The target is the fructose-specific IIA component of the PTS system from Halanaerobium.

Target sequence: MKITEMIDKNLIDLDLNIDNKTDALSKIVHLLKKEDKIKSEDKFLAKIIEREREGSTGFGRGIAVPHGKSETVNELSLAIVRLNKGIEYHSMDGRKVNLIFMVADYQGYSPEYLKLVSKLVSWLRDNEFREDLLSAENKSEFFELFRKKEESL

Starting nanobody, numbered sequentially along the chain: QLQLVESGGGLVQAGGSLRLSCTASGFRDGTGWFRQGPGKEREFVASIYADDGDTYYADSVKGRFTISRDNAKNTLYLQMNSLKSEDTAVYYCATRVIEDDEEDFDPIRTYWGKGTRVTVSS

A model of the two together, with the target as the first chain:
């Protein structure tokens, strides 16, 4: 699977000005609904919150990967938001979160879901890549960073 | 199942020092210390990354606590100096694991130890 094939510029928001975790998660779920990736905001948000209650998806180094499966998801989808200021997310390394990757999938077995999360986290360990994502000026530049990262591998 | 065991807790006077140890069958991506004081929620204390040794500390312990690893012994340490009564808590070590090998397995897991108690007397 190629990460760049999972990235939809319509599911990217680089100018989010929200100061708390709950509102950020709600906004991203709304973006998924707006782009017809899910049938129900309320049902999918509940799955995301349920997963967060089992333990924060704040991966560390400013990154969170909220994720969930629901019968209301139309297809495996990735939504990406960048926050203007870091928010408290109770990450495992104690840092605030600036960049959120939400992964939505339908119910059932999905090796693609696991591979997407795993590969994404692996790329985000690269300090320069993360800093470039945080400083990208627009969606096209942001997407190009992923394309270049994939070509270099 | 990954298991983590903390040790080194005890009773100490304010201004004193303690060194906590956490032994594991293996540490993974992100590793750190957390604590839970009486009537409080568990909170972050310090973290260290395996790949580059990068560390991060809660503001309340910065400059007083030092996290370190001994990879040969699979042991995580927390050196706690200049202890305050506010540091009284059960201290937990934790490690994060990224999984991609089973459908029912959450791709991001955190494993916790059982904790070691630290009491700082005034």
């Amino acid at each position: 699977m190629k990460i760049t094939e999972m990235i939809d510029k319509n599911l990217i928001d680089l100018d989010l000005n929200i100061d708390n975790k709950t509102d950020a998660l709600s906004k991203i779920v709304h973006l998924l609904k707006k782009e017809d990736k899910i049938k129900s905001e309320d049902k999918f948000l509940a799955k995301i919150i349920e997963r967060e209650r089992e333990g924060s998806t704040g991966f560390g180094r400013g990154i969170a990967v909220p994720h969930g499966k629901s019968e209301t998801v139309n297809e495996l989808s990735l939504a990406i938001v960048r926050l203007n200021k870091g928010i408290e997310y109770h990450s495992m390394d104690g840092r605030k979160v600036n960049l959120i990757f939400m992964v939505a999938d339908y119910q059932g077995y999905s090796p693609e879901y696991l591979k997407l999360v795993s590969k994404l986290v692996s790329w985000l360990r690269d300090n320069e890549f993360r800093e470039d994502l945080l400083s990208a000026e627009n969606k096209s530049e942001f997407f190009e960073l992923f394309r270049k990262k994939e070509e270099s591998l | 199942q990954l298991q983590l065991v903390e040790s080194g807790g005890g009773l100490v006077q304010a201004g004193g020092s303690l060194r906590l140890s956490c032994t594991a069958s293996g540490f993974r991506d992100g590793t750190g210390w957390f604590r839970q004081g009486p009537g409080k929620e568990r909170e972050f204390v310090a973290s260290i990354y395996a790949d580059d040794g990068d560390t991060y500390y809660a503001d309340s312990v910065k400059g007083r606590f030092t996290i370190s690893r001994d990879n040969a012994k699979n042991t995580l340490y927390l050196q706690m100096n200049s202890l305050k009564s506010e540091d009284t808590a059960v201290y937990y070590c934790a490690t994060r694991v990224i999984e991609d090998d089973e459908e029912d397995f959450d791709p991001i897991r955190t494993y916790w130890g059982k904790g070691t108690r630290v009491t700082v007397s005034s």

All structures and binding effects described here come from computation, and none has been measured.

## Trial 1: D54E

The binder's Asp54 forms a salt bridge with the target's Arg95. What does lengthening it with D54E do?

Prediction: The design ranks about the same. Glu54 reaches both Arg61 and Arg95 on the target, but the extra salt bridge brings no evident gain. The starting nanobody remains the template, the best design so far and the basis for the next trial.

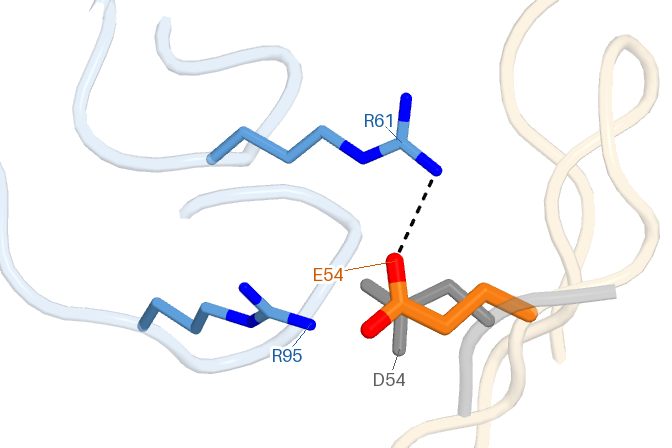
D54E beside target Arg61 and Arg95, with the old side chain in gray, the new one in orange and target residues in blue. Each close-up shows one of several predicted models, with close polar atoms joined by dashes; the discussion ignores those that don't recur across predictions.

## Trial 2: R96L

Binder Arg96 lies against target Phe59 and Met92 and hydrogen-bonds to the backbone of Gly58. How does R96L fare?

Prediction: Predicted affinity holds level, and the template stays. Leu96 loses the hydrogen bond but keeps both nonpolar contacts, while binder Pro107 picks up target Tyr113. Packing may be the main job at position 96.

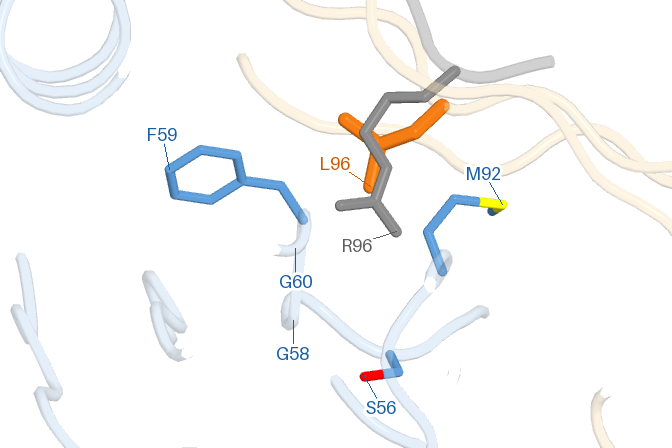
R96L with target Ser56, Gly58, Phe59, Gly60 and Met92.

## Trial 3: D106E

Binder Asp106 pairs with target Arg51 and hydrogen-bonds to His67, but sits near the target's like-charged Glu54. What follows from D106E?

Prediction: The substitution comes out ahead and enters the template. Glu106 keeps both bonds, rests against His67 and is no longer close to Glu54. Binder Phe105 also gains target Ser110, Pro111 and Leu114. The longer side chain probably eases repulsion and lets the loop settle.

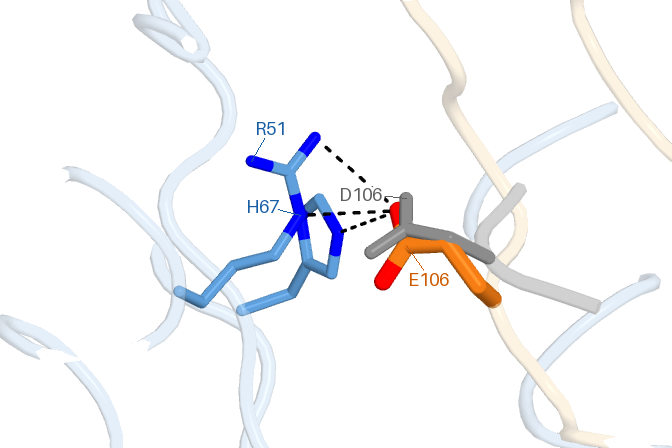
D106E with target Arg51 and His67.

## Trial 4: Y49E/R96T/P107F

Binder Tyr49 hydrogen-bonds to target Asp93 and the Arg61 backbone, Arg96 covers target Phe59 and Met92, and Pro107 nestles among target His67, Leu114 and Val117. What happens with Y49E/R96T/P107F?

Prediction: This design ranks far worse. Glu49 pairs with Arg61 but brings negative charge close to Asp93. Thr96 loses Phe59 and the arginine's hydrogen bonds, and Phe107 trades Leu114 for target Val65 and Tyr113. Repulsion and disturbed packing could both contribute.

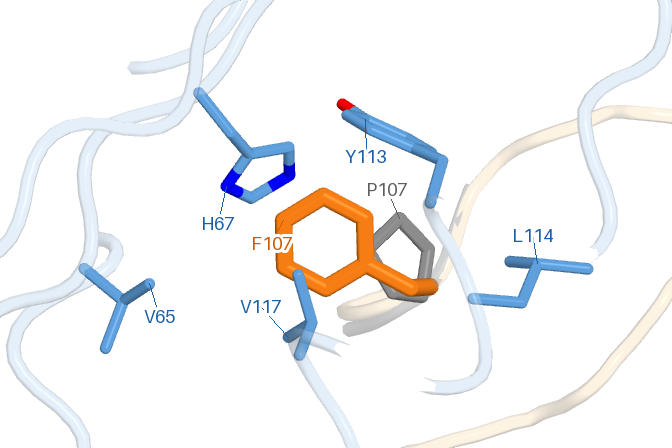
P107F with target Val65, His67, Tyr113, Leu114 and Val117.

## Trial 5: S47R/I98L/D100Y

Binder Ser47 hydrogen-bonds to the backbone of target Asp93, Ile98 touches target Phe59, Ser118 and Val121, and Asp100 grazes target Leu114. Where does S47R/I98L/D100Y land?

Prediction: It is disfavored by the calculation. Arg47 bonds to the Phe59 backbone instead, and Leu98 keeps only Val121. Tyr100 gains packing against target Tyr109 and Leu114, apparently too little to compensate.

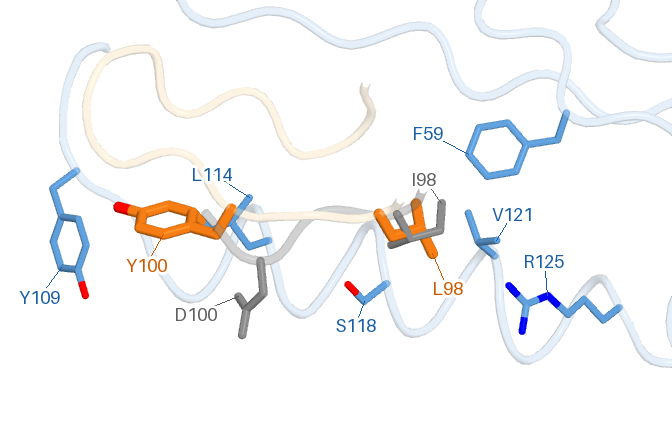
I98L/D100Y with target Phe59, Tyr109, Leu114, Ser118 and Val121.

## Trial 6: D51W/R96Q/P107Y

Binder Asp51 pairs with target Arg61, Arg96 bonds to the target backbone at Ser56 and Gly58, and Pro107 meets target His67, Leu114 and Val117. What does D51W/R96Q/P107Y do?

Prediction: Predicted affinity falls. Trp51 exchanges the salt bridge for contact with target Arg125, Gln96 retains only target Met92, and Tyr107 finds no stable partner. Any of these losses could be responsible.

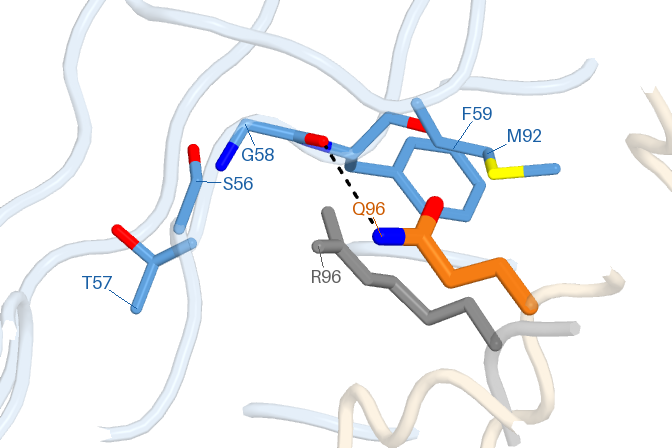
R96Q with target Ser56, Thr57, Gly58, Phe59 and Met92.

## Trial 7: R28S/Y49F/E102Y

Binder Arg28 has no lasting contact, Tyr49 hydrogen-bonds to target Arg61 and Asp93, and Glu102 leans on target Leu114. How does R28S/Y49F/E102Y compare?

Prediction: It ranks better, and all three substitutions carry forward. Ser28 stays unengaged, while Phe49 gives up the hydrogen bonds and fits against target Gly60, Arg61 and Asp93. Tyr102 covers target Pro111 and Leu114, a nonpolar patch that plausibly suits a ring better than a charge. Binder Asp52 also gains a hydrogen bond to target Asn127. No single substitution can claim the credit.

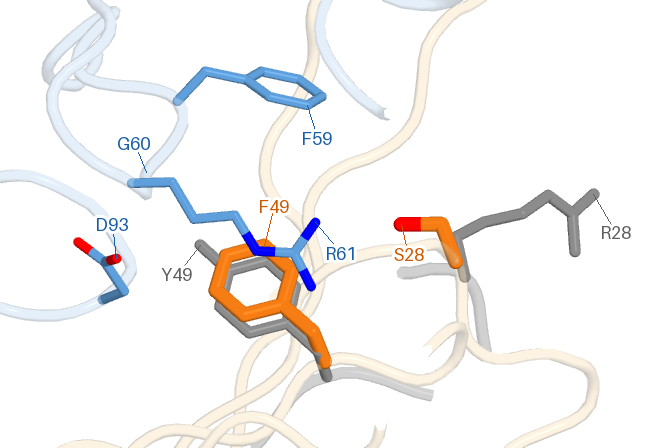
R28S/Y49F with target Phe59, Gly60, Arg61 and Asp93.

## Trial 8: I98N/D100V/Y102I

Binder Ile98 sits against target Phe59, Ser118 and Val121, Asp100 skims target Leu114, and Tyr102 covers that leucine and target Pro111. What comes of I98N/D100V/Y102I?

Prediction: The design comes out behind. Val100 packs against Leu114, but polar Asn98 makes only glancing contacts and Ile102 makes none that persist. Lost nonpolar packing is the likely cost.

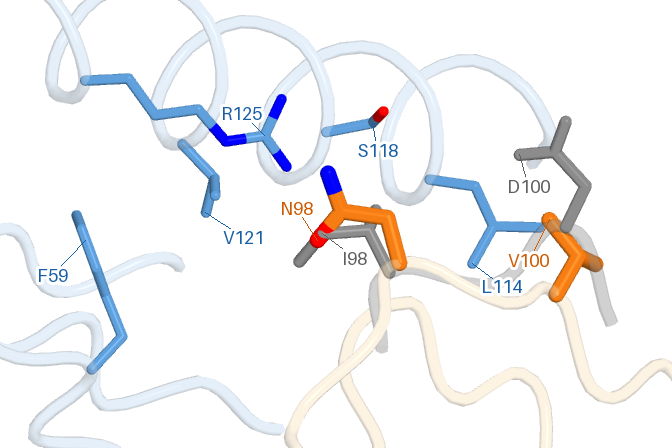
I98N/D100V with target Phe59, Leu114, Ser118, Val121 and Arg125.

## Trial 9: D52T/D101S/Y102K

Binder Asp52 engages target Arg61 and Asn127, Asp101 brushes target Leu114, and Tyr102 spans target Pro111 and Leu114. What is the effect of D52T/D101S/Y102K?

Prediction: It is inferior by the score. Thr52 offers just a hydrogen bond to Arg61, Ser101 has no steady partner, and Lys102 only grazes target Tyr109. Both the missing salt bridge and the reduced packing may matter.

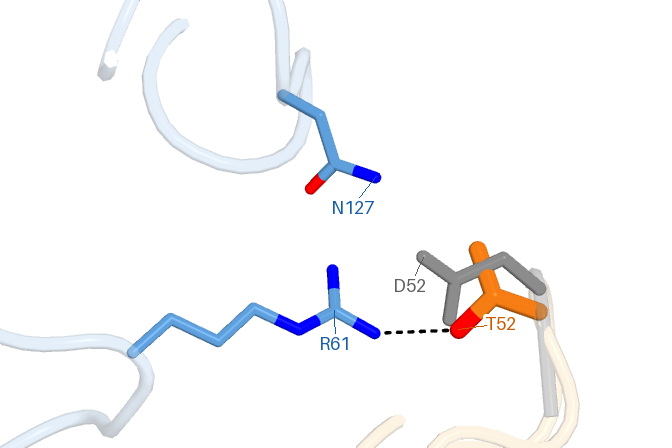
D52T with target Arg61 and Asn127.

## Trial 10: G30I/R96I/I108M

Binder Gly30 hardly reaches target Met92, while Arg96 touches target Phe59 and Met92 and bonds to nearby backbone. Binder Ile108 contacts target Phe59, His67 and Val117. How does G30I/R96I/I108M fare?

Prediction: Predicted affinity rises, making this the template. Ile30 packs against target Met92 and Asp93, and Ile96 keeps Phe59 and Met92 without the hydrogen bonds. Met108 lies along target Thr57, Val65 and His67, preserving its backbone hydrogen bond to target Arg51. Together, they probably fill the interface better, even though binder Asp29 loses its salt bridge to target Arg125.

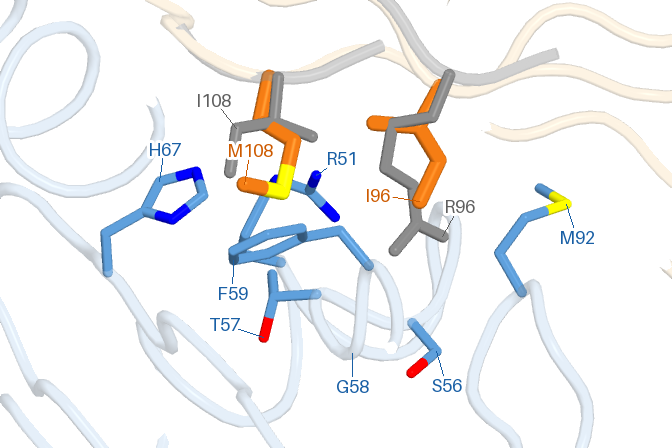
R96I/I108M with target Arg51, Thr57, Phe59, His67 and Met92.

## Trial 11: Y102F

Binder Tyr102 rests on target Pro111 and Leu114. What happens when Y102F removes its hydroxyl?

Prediction: The ranking is essentially unchanged, so Tyr102 stays. Phe102 keeps both contacts, suggesting that the hydroxyl is dispensable.

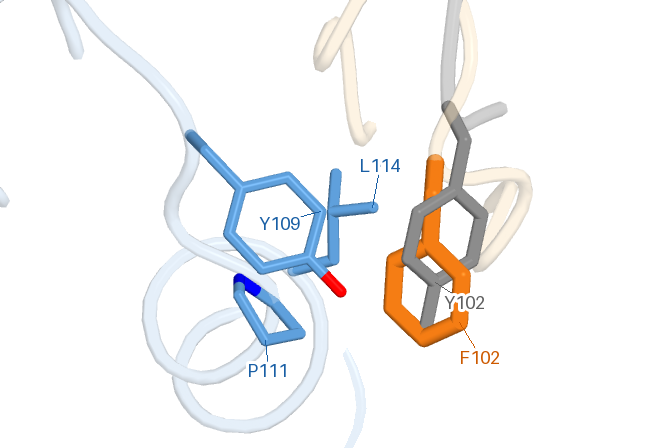
Y102F with target Tyr109, Pro111 and Leu114.

## Trial 12: Y102L

What if Y102L replaces the binder's ring over target Pro111 and Leu114 with a branched chain?

Prediction: The calculation has no clear preference, and the template stands. Leu102 holds only Pro111, so neither the ring nor its Leu114 contact appears essential.

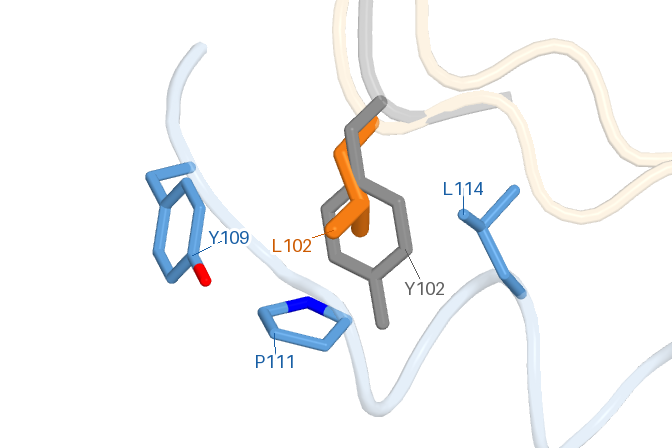
Y102L with target Tyr109, Pro111 and Leu114.

## Trial 13: F49K/D101Y/P107L

Binder Phe49 lies on target Gly60, Arg61 and Asp93, Asp101 skims target Leu114, and Pro107 fits among target His67, Tyr113, Leu114 and Val117. Where does F49K/D101Y/P107L rank?

Prediction: It comes out far behind. Lys49 pairs with Asp93 but approaches the target's positive Arg95, and Tyr101 finds no steady contact. Leu107 keeps only Val117, and binder Tyr102 loses its packing. Charge repulsion and a reshaped loop are plausible causes.

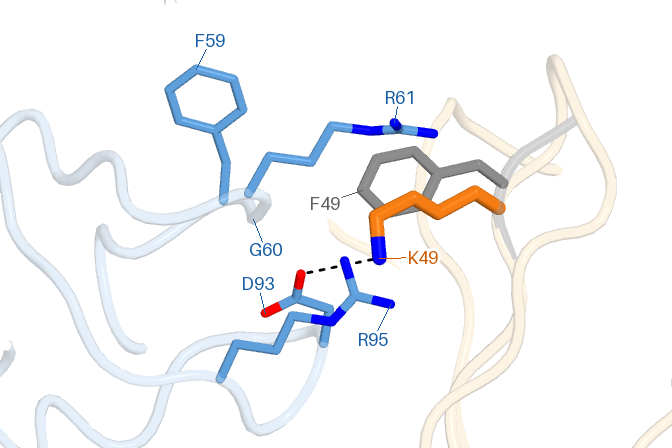
F49K with target Phe59, Gly60, Arg61, Asp93 and Arg95.

## Trial 14: Y56F

Binder Tyr56 lies across target Gly94 and Arg95. What does Y56F change?

Prediction: Computed affinity stays about level, leaving the template as it is. Phe56 makes the same contacts, so the ring seems sufficient.

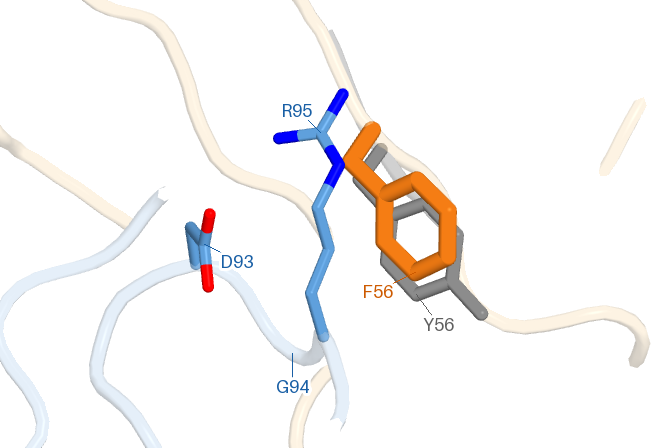
Y56F with target Asp93, Gly94 and Arg95.

## Trial 15: D54S/I96M/F105P

Binder Asp54 pairs with target Arg95, Ile96 touches target Phe59 and Met92, and Phe105 spreads over target Lys69, Tyr109, Ser110, Pro111 and Leu114. What follows from D54S/I96M/F105P?

Prediction: It roughly ties with the template, which is retained. Ser54 hydrogen-bonds to target Arg61, and Met96 preserves the packing. Pro105 merely brushes target Tyr113 and Leu114, and the contacts do not explain why that loss is tolerated.

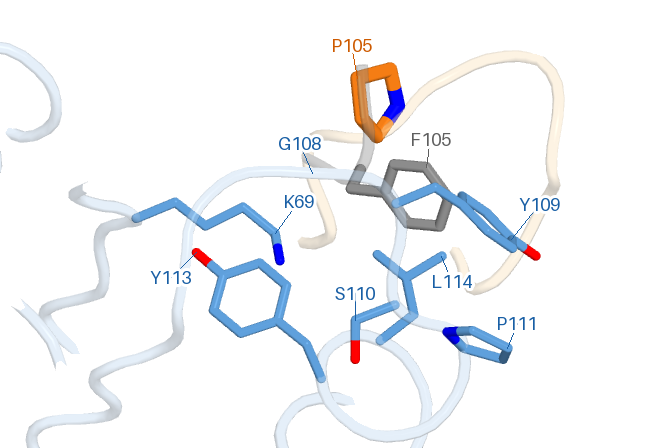
F105P with target Lys69, Tyr109, Ser110, Pro111, Tyr113 and Leu114.

## Trial 16: D54S/D100P/D101L

Binder Asp54 bridges to target Arg95, while Asp100 and Asp101 scarcely reach target Leu114. How does D54S/D100P/D101L compare?

Prediction: It ranks about the same and is not carried forward. Ser54 loses the salt bridge, Pro100 rests on Leu114, and Leu101 stays unengaged. These acidic side chains seem dispensable, though a restored salt bridge between binder Asp29 and target Arg125 may offset a cost.

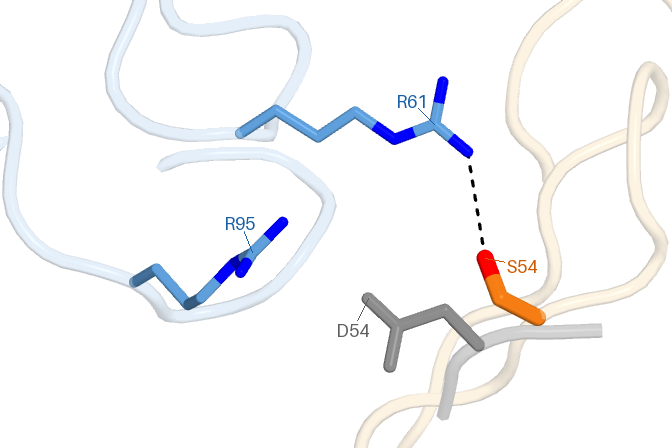
D54S with target Arg61 and Arg95.

## Trial 17: G32N/D52F/Y56W

Binder Gly32 lightly touches target Met92, Asp52 pairs with target Arg61, and Tyr56 covers target Gly94 and Arg95. What does G32N/D52F/Y56W bring?

Prediction: The calculation disfavors it. Asn32 packs against Met92 and Trp56 keeps the tyrosine's partners, but Phe52 has no stable contact. The lost salt bridge is one possible cause, and crowding by larger side chains is another.

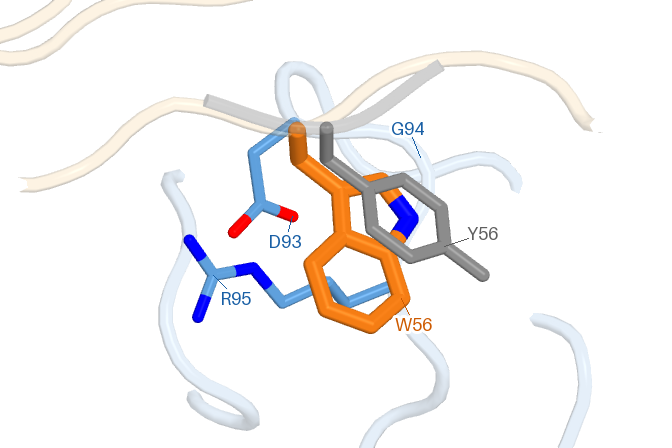
Y56W with target Asp93, Gly94 and Arg95.

## Trial 18: I30H/D51E/P107T

Binder Ile30 meets target Met92 and Asp93, Asp51 pairs with target Arg61, and Pro107 contacts target His67, Tyr113, Leu114 and Val117. What happens with I30H/D51E/P107T?

Prediction: The design ranks worse. His30 shifts to target Phe59, Glu51 loses the salt bridge despite keeping its charge, and Thr107 retains only Val117. A poorer fit at any of these sites could explain the drop.

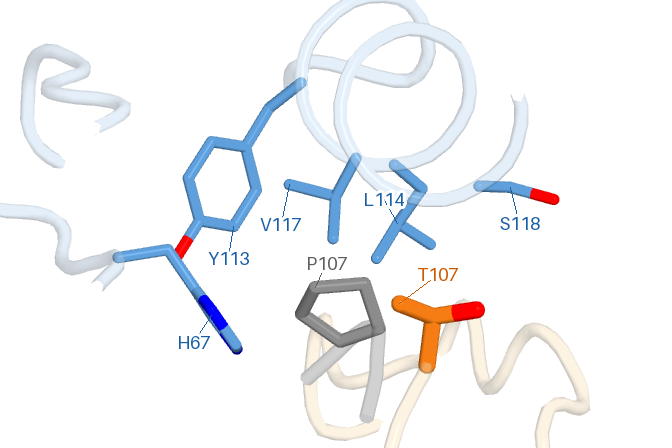
P107T with target His67, Tyr113, Leu114, Val117 and Ser118.

## What this target wants

The best design is the template from trial 10. It carries R28S/G30I/Y49F/R96I/E102Y/D106E/I108M, ranks far better than the start, and has a confidently predicted interface.

Final sequence: QLQLVESGGGLVQAGGSLRLSCTASGFSDITGWFRQGPGKEREFVASIFADDGDTYYADSVKGRFTISRDNAKNTLYLQMNSLKSEDTAVYYCATIVIEDDYEDFEPMRTYWGKGTRVTVSS

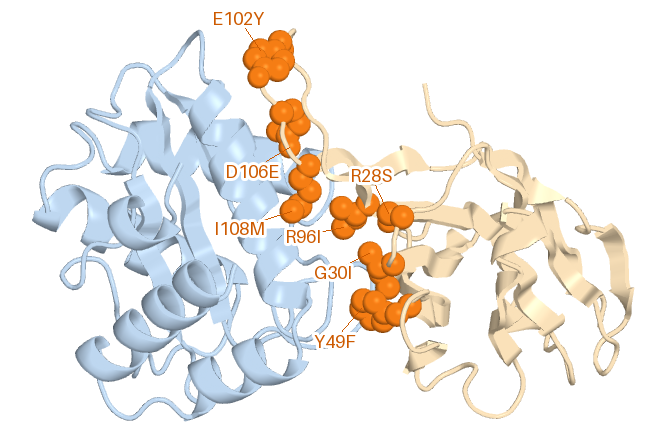
The final complex, with the target in pale blue, the binder in pale orange and side chains that differ from the start as orange spheres.

The predictions favor nonpolar packing supported by well-placed acids. Around target Phe59, Met92 and Asp93, that means binder Ile30, Phe49 and a side chain with ample nonpolar surface at 96, alongside the unchanged Phe34, Phe44 and Ser47. Either tyrosine or phenylalanine serves at binder position 56.

Along the target helix from Pro111 to Val121, the favored binder has Ile98, Pro107 and tyrosine, phenylalanine or leucine at 102, with Met108 against nearby target His67. Binder Glu106, facing target Arg51 and His67, is the only gain traced to a single substitution. Binder Asp51 and Asp52 complement target Arg61, while position 54 appears more forgiving.

The predictions argue against a charge at binder position 49, between oppositely charged target residues, and against replacing Asp51, Asp52, Ile98 or Pro107. Every design with such a change ranks worse, but each carries other substitutions too, so these cautions remain inferences.